Client: The target is a Bacteroidales protein containing a type I restriction modification DNA specificity domain. What is the site like?

Target sequence: MGNWQSGATPSRLRKDYYNGDIPWLKTGDLNDSVIKSIPETITRKALEETSVKLNPTGSVLIAMYGATIGKIGILALPATTNQACCACVDYMCDKMFLFYFLLANRKRFVAMGGGGAQPNISKEKITNTHIPLPPLSEQHRIVAKIEELFVHFDKIESSLQA

Starting minibinder: MLKKIFLEILKIQFEIFSLFEESEKKSGKKSKKVEEYSEYFEEFLSIISEELKKVVKKIKKKN

Predicted complex (target, then binder):
């Protein structure tokens, strides 16, 4: 299906872990869209010495808990994340198809994590969630149509506000 | 609002996909139902896209 991996927060006491060249995403940076910029950074030392993981361009992220639970994003650049984000890497489907599946099913995933006292999204349950997969070429065509529709929605909403 | 409504429609379409895949697995036989439904879903999106294009044009004429 794909590999899901959690991030980490390098020790804040180690100033040599921060203000480097490696983007470090927090759940507040998730925008339900493509993520093109991430303001906070960490150093290569943090990457090498802590459990933070570098996720490639195209990784699909979801917030597993916190105020932005269920919010998602797609990386336009390689980045690390804090521990509240989970990233899907190396999946066998179109990444935008996965993105729209997650976006459409946010409420379901938030509800699945409600077995305890605190709402969270279970990494185990999202990893084991069945994603319906038509042939890859059809995934590409479906994604293209979804994106075309969102362009039309934007034009209509923009015109009504004017 | 339009995007949120559309996302609920997408959720339902993904659930229908899952039901066809479950039916295929339980039968133990590969079928064309998943592929046929995905083609229908693509056509459904195309129809909506063409109608929304018409709505955009009408809004531009009023402005």
């Amino acid at each position: 299906m794909g590999n899901w991996q959690s991030g980490a927060t390098p020790s804040r006491l180690r100033k040599d872990y921060y203000n480097g060249d490696i983007p470090w995403l927090k759940t507040g940076d998730l925008n339900d869209s493509v993520i093109k910029s991430i303001p906070e950074t960490i150093t290569r030392k943090a990457l090498e010495e802590t459990s933070v993981k570098l996720n490639p361009t195209g990784s699909v992220l979801i917030a597993m808990y916190g105020a932005t639970i269920g919010k998602i994003g797609i990386l336009a650049l390689p980045a690390t994340t804090n521990q509240a984000c989970c990233a899907c890497v190396d999946y066998m489907c179109d990444k935008m198809f996965l993105f729209y599946f997650l976006l459409a099913n946010r409420k379901r995933f938030v509800a699945m994590g409600g077995g305890g006292a605190q709402p969270n999204i279970s990494k185990e349950k999202i990893t084991n969630t069945h994603i319906p997969l038509p042939p890859l070429s059809e995934q590409h065509r479906i994604v293209a149509k979804i994106e075309e529709l969102f362009v039309h929605f934007d034009k209509i909403e923009s015109s009504l506000q004017a | 609002m339009l995007k949120k409504i559309f996302l609920e429609i997408l959720k339902i379409q993904f659930e229908i996909f899952s039901l066809f895949e479950e039916s295929e697995k339980k039968s133990g036989k590969k079928s064309k139902k998943v592929e046929e439904y995905s083609e229908y879903f693509e056509e459904f999106l195309s129809i909506i896209s063409e109608e929304l294009k018409k709505v955009v044009k009408k809004i531009k004429k009023k402005n």

Consultant: It is mostly helical, with a hydrophobic strip from Ile142 to Ile156 edged by charged residues, a patch from Phe97 to Lys107, and a loop from His130 to Pro135. The binder lays two helices across it. It has 63 residues, and every target residue I mention is numbered higher. All structures and outcomes here are computed predictions, untested by experiment.

Client: What does Glu8→Val + Leu10→Phe + Phe17→Leu do?

Consultant: In binder helix 1, Glu8 forms a salt bridge with target Lys107, Leu10 touches Ile146, and Phe17 rests on Pro132 and Pro134. Predicted affinity falls. The candidate has no reliable placement, and the effects of its substitutions cannot be separated.

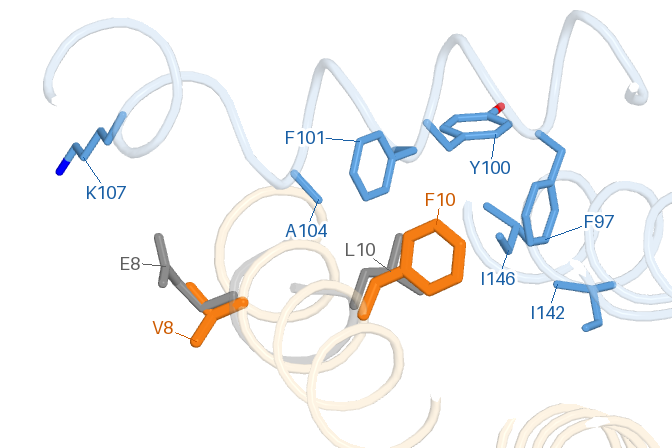
Leu10→Phe and Glu8→Val near target Phe97, Lys107 and Ile146, with old side chains gray, new ones orange and target residues blue. Throughout, dashed lines are the polar contacts of just the one model drawn; a bond that most other predictions lack is treated as absent in the text.

Client: And Ser38→Ala?

Consultant: Ser38, in helix 2, lies against target Pro134 and Glu138. The substitution is predicted to be tolerated, without gain, so serine stays. Alanine keeps the same contacts, suggesting that the hydroxyl adds little.

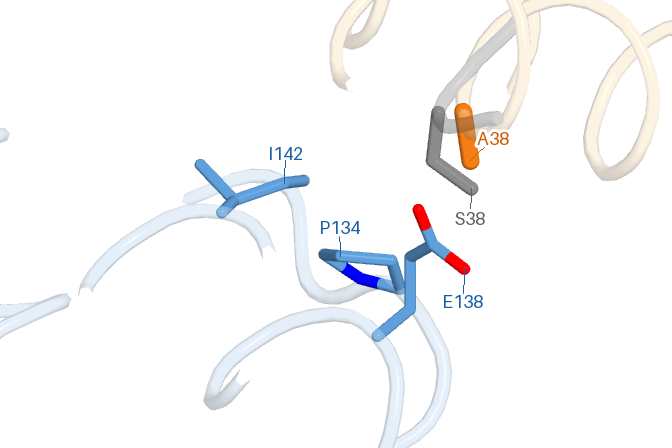
Ser38→Ala beside target Pro134, Glu138 and Ile142.

Client: How about Phe17→Trp + Leu45→Tyr + Ser49→Gly?

Consultant: Phe17 meets the target's loop prolines, Leu45 meets Lys145 and Leu149, and Ser49 hydrogen-bonds to Glu148 and His152. This is expected to be a weaker binder. Its position is uncertain; larger rings may crowd the interface, or glycine may loosen helix 2.

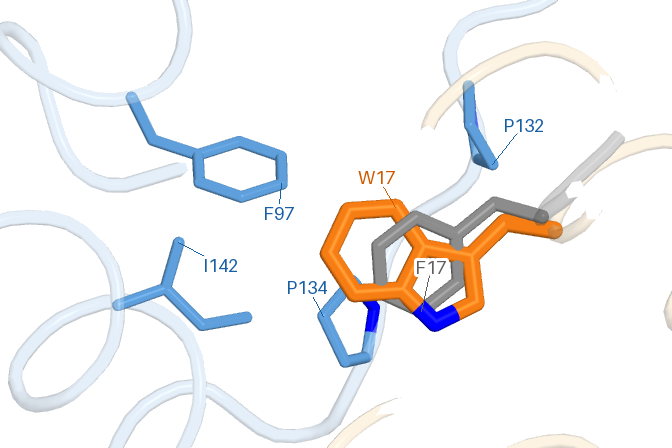
Phe17→Trp among target Phe97, Pro132, Pro134 and Ile142.

Client: Glu22→Ile + Ile48→Val?

Consultant: Glu22, in helix 1, has no lasting target contact, while Ile48, in helix 2, touches Leu149. Predicted affinity holds about level, and neither is kept. Ile22 reaches target His130 and valine still meets Leu149, so an added contact need not bring a net gain.

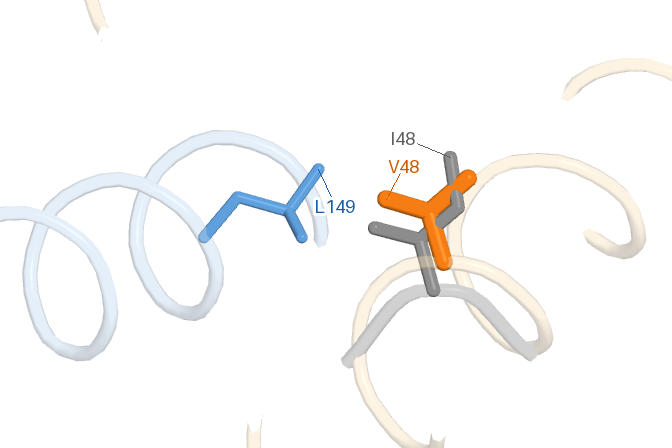
Ile48→Val next to target Leu149.

Client: What about Lys11→Phe?

Consultant: Lys11, in helix 1, lies against target Ala104. The substitution is predicted to be severely damaging. No dependable pose emerges, but a rigid ring may fit poorly where flexible lysine can lie along the surface and leave its charge in water.

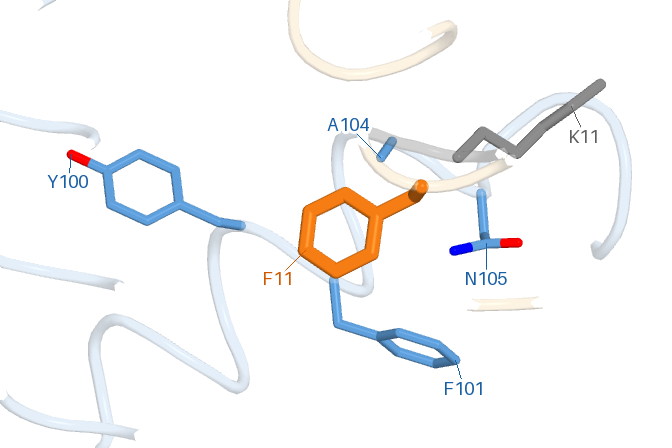
Lys11→Phe near target Tyr100, Phe101, Ala104 and Asn105.

Client: And Met1→Tyr + Leu10→Phe + Glu21→Ser?

Consultant: The binder's terminal Met1 grazes target Glu157, Leu10 touches Ile146, and Glu21 hydrogen-bonds to His130 and the Leu133 backbone. The combination is computed to be unfavorable. Its contacts are unresolved, though serine may be too short for those bonds, or Phe10 too bulky.

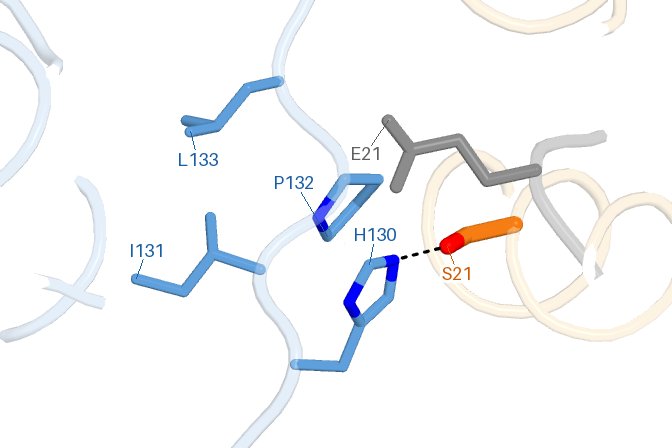
Glu21→Ser alongside target His130, Ile131, Pro132 and Leu133.

Client: What happens with Leu10→Asn + Ser49→Asp?

Consultant: Leu10 covers target Ile146, and Ser49 bonds to Glu148 and His152. The pair is predicted to diminish binding, so the starting design remains the running best. Without a trustworthy pose, I can only infer that asparagine suits a hydrophobic spot poorly, or that aspartate repels Glu148.

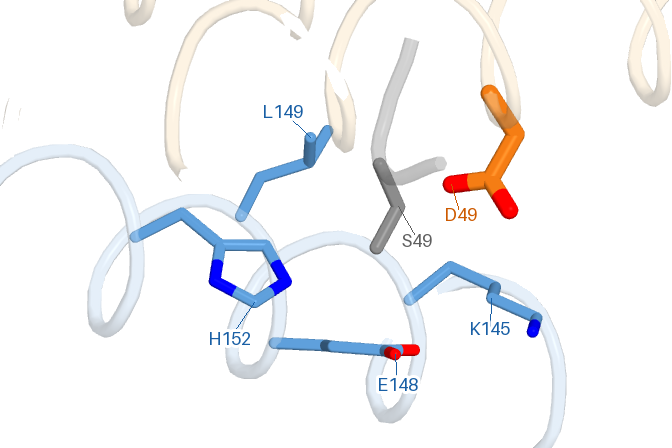
Ser49→Asp, laid onto the earlier design's pose, near target Glu148, Leu149 and His152.

Client: And Phe17→Leu by itself?

Consultant: The ring sits on target Pro132 and Pro134. Predicted affinity rises sharply, and this becomes the running best. Leu17 touches only Pro132, binder Phe14 loses that proline, and binder Glu39 comes near the like-charged Glu138. Those contacts do not explain the gain; perhaps a smaller side chain lets the helices seat better. The earlier setback involving Leu17 therefore seems due to Val8, Phe10 or both.

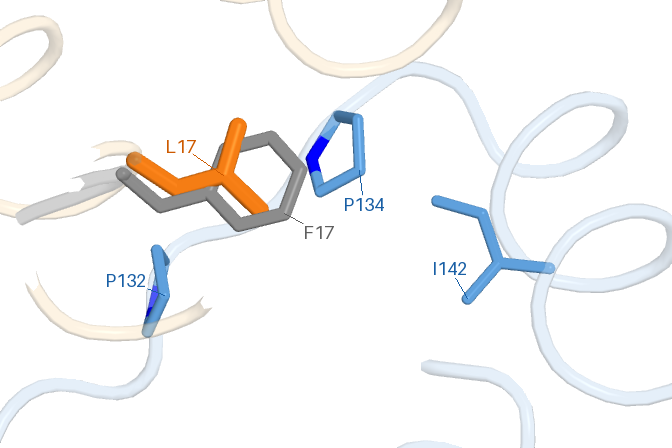
Phe17→Leu beside target Pro132, Pro134 and Ile142.

Client: With Leu17 in place, what does Leu7→Ser + Glu42→Arg do?

Consultant: Leu7, in helix 1, contacts target Leu103. Glu42, in helix 2, forms a salt bridge with Arg141 but lies close to Glu138. This is expected to be a much weaker binder. It cannot be placed with confidence; lost hydrophobic cover and repulsion from Arg141 are both plausible causes.

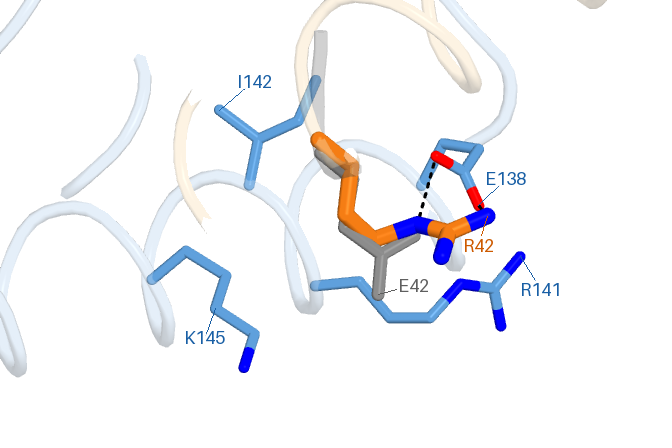
Glu42→Arg among target Glu138, Arg141, Ile142 and Lys145.

Client: Lys3→Gly + Glu21→Pro + Glu42→Ser?

Consultant: Lys3 lies across target Phe150 and Phe153 and pairs with Asp154. Glu21 bonds to the Leu133 backbone, and Glu42 pairs with Arg141. Predicted affinity falls steeply. The pose is unclear, but these substitutions strip away charged partners, and glycine and proline both tend to destabilize helices.

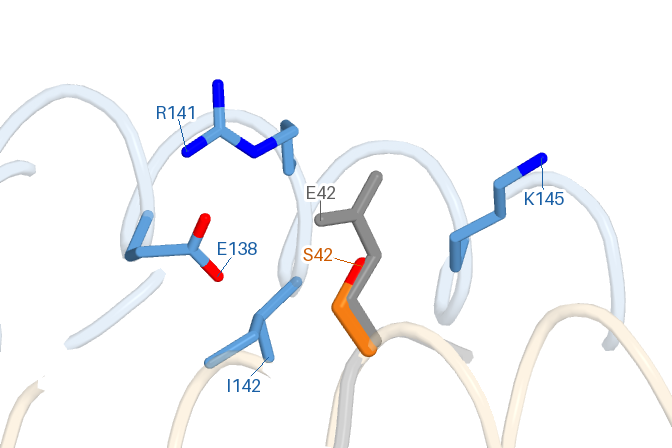
Glu42→Ser near target Glu138, Arg141 and Lys145.

Client: How about Glu21→Ser + Glu42→Asp + Leu45→Glu?

Consultant: Glu21 holds the target loop, Glu42 meets Arg141, and Leu45 rests on Lys145 and Leu149. The set is computed to be highly unfavorable. No convincing arrangement appears. A charge against Leu149 could be costly, as could shortening the two glutamates.

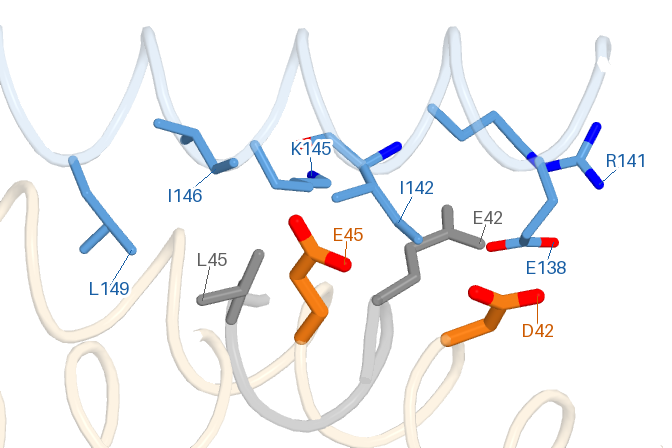
Glu42→Asp and Leu45→Glu, laid onto the earlier design's pose, near target Arg141, Lys145 and Leu149.

Client: And Ser18→Ala + Glu39→Lys + Glu42→Tyr?

Consultant: Ser18 just brushes target Pro132. Glu39 and Glu42 both sit near the acidic Glu138, with Glu42 also bridging to Arg141. Together the substitutions are predicted to boost binding, and all enter the running best. Ala18 settles on Pro132, Lys39 contacts Glu138, and Tyr42 lies along Arg141 and Lys145. Less repulsion and better packing may outweigh the lost salt bridge, though no single substitution can take the credit.

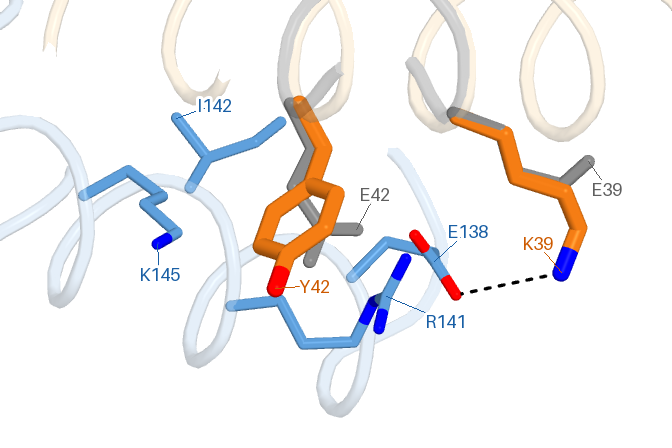
Glu42→Tyr and Glu39→Lys beside target Glu138, Arg141 and Lys145.

Client: What about Ser49→Leu?

Consultant: Ser49 touches target Leu149 and hydrogen-bonds to Glu148 and His152. Predicted affinity is essentially unchanged, so serine remains. Leucine rests against the same residues, and its packing may compensate for the lost bonds.

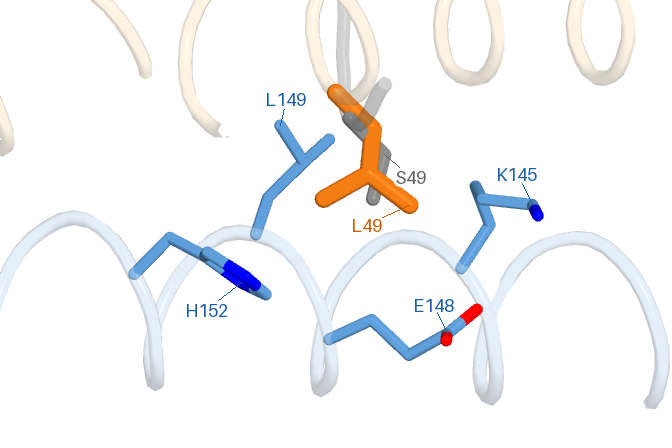
Ser49→Leu among target Lys145, Glu148, Leu149 and His152.

Client: Phe14→Val?

Consultant: Phe14, in helix 1, nestles among target Phe97, Tyr100, Phe101 and Ala104. Valine is predicted to diminish binding greatly. Its contacts cannot be assigned, but it is probably too small to fill this aromatic patch, and it is less suited to a helix.

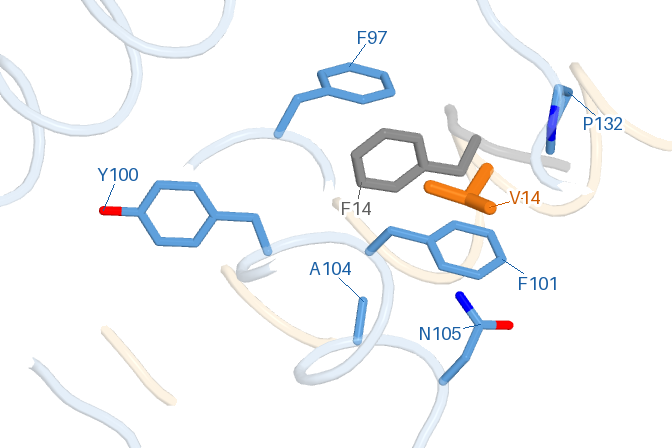
Phe14→Val near target Phe97, Tyr100, Phe101 and Ala104.

Client: What comes of Ser38→Thr + Glu43→Ala + Leu45→Met?

Consultant: Along helix 2, Ser38 meets target Pro134 and Glu138, Glu43 skims Arg141, and Leu45 meets Lys145 and Leu149. The candidate is expected to be a weaker binder. Thr38 and Met45 both add contact with Ile142, while Ala43 has no stable partner. Elsewhere, binder Leu7 and Phe14 gain contacts, but Glu35 loses Pro135 and Leu52 loses Leu149. Extra bulk near Ile142 may shift helix 2.

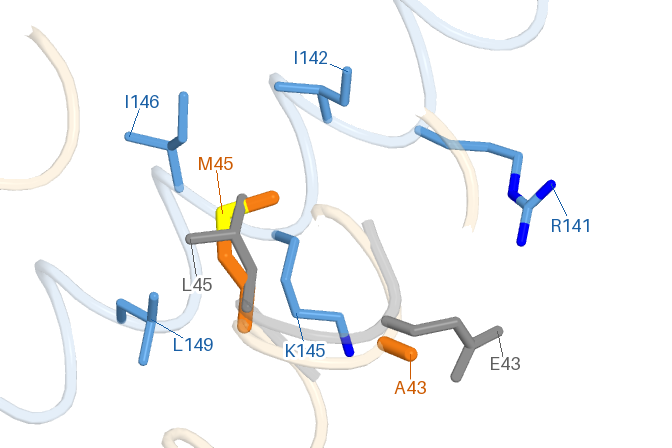
Leu45→Met and Glu43→Ala beside target Arg141, Ile142, Lys145 and Leu149.

Client: And Phe6→Met + Glu21→Arg?

Consultant: Phe6 sits among target Ile146, Leu149, Phe150 and Phe153, while Glu21 bonds to His130 and the Leu133 backbone. The pair is predicted to be damaging. Met6 no longer reaches Ile146, and Arg21 touches the loop without those hydrogen bonds. Binder Lys3, Ser38 and Leu52 also lose contacts, so either substitution may loosen the wider fit.

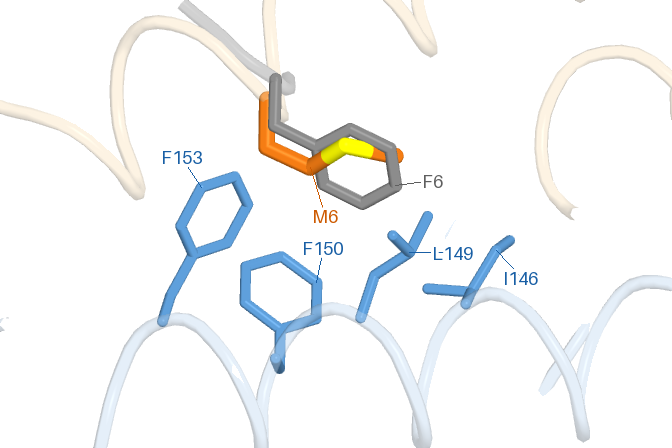
Phe6→Met among target Ile146, Leu149, Phe150 and Phe153.

Client: How about Val34→Thr + Glu35→Ile?

Consultant: Early in helix 2, Val34 touches target Pro134, and Glu35 touches Pro135 while lying near Glu138. The pair is predicted to be advantageous, and both are kept. Thr34 makes no persistent contact, Ile35 retains Pro135, and binder Glu22 now reaches His130. Removing another acid near Glu138 is a plausible reason, though neither substitution is isolated.

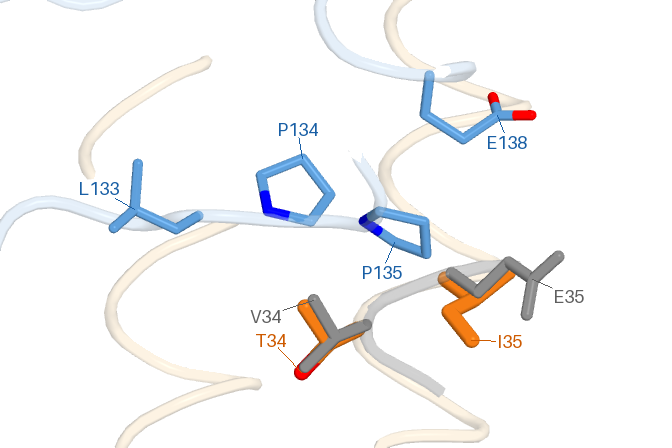
Glu35→Ile and Val34→Thr alongside target Pro134, Pro135 and Glu138.

Client: Which design is best overall?

Consultant: That one, carrying Phe17→Leu + Ser18→Ala + Val34→Thr + Glu35→Ile + Glu39→Lys + Glu42→Tyr. It is expected to be a much stronger binder than the start. Its interface is confidently predicted, with binder Lys39 forming a salt bridge to target Glu138.

Final sequence: MLKKIFLEILKIQFEILALFEESEKKSGKKSKKTIEYSKYFYEFLSIISEELKKVVKKIKKKN

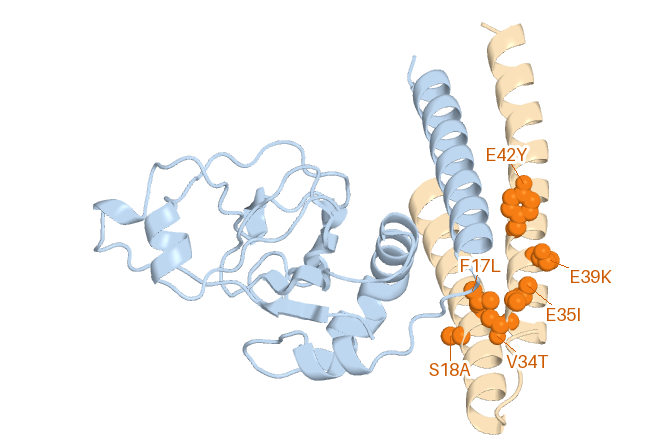
The whole final complex, with the target pale blue, the binder pale orange and side chains that differ from the start as orange spheres.

Client: So what does this target want from a binder?

Consultant: The predictions favor a hydrophobic face spanning both helices. Binder Phe14 fills the target's aromatic patch, while Phe6, Leu10, Leu45 and Leu52 line the strip around Ile146, Leu149 and Phe153. At the target loop, they clearly favor leucine over phenylalanine at binder position 17, and appear to favor a hydrogen-bonding glutamate at 21.

Around target Glu138, they favor replacing acids, here with isoleucine at 35, lysine at 39 and tyrosine at 42, though that evidence comes from grouped substitutions. Position 38 accepts serine or alanine, and 49 serine or leucine.

They argue most directly against valine at 14 and phenylalanine at 11. Less certainly, they discourage polar replacements for the leucines at 7, 10 and 45, added bulk at 10 or 45, and glycine or proline within the helices.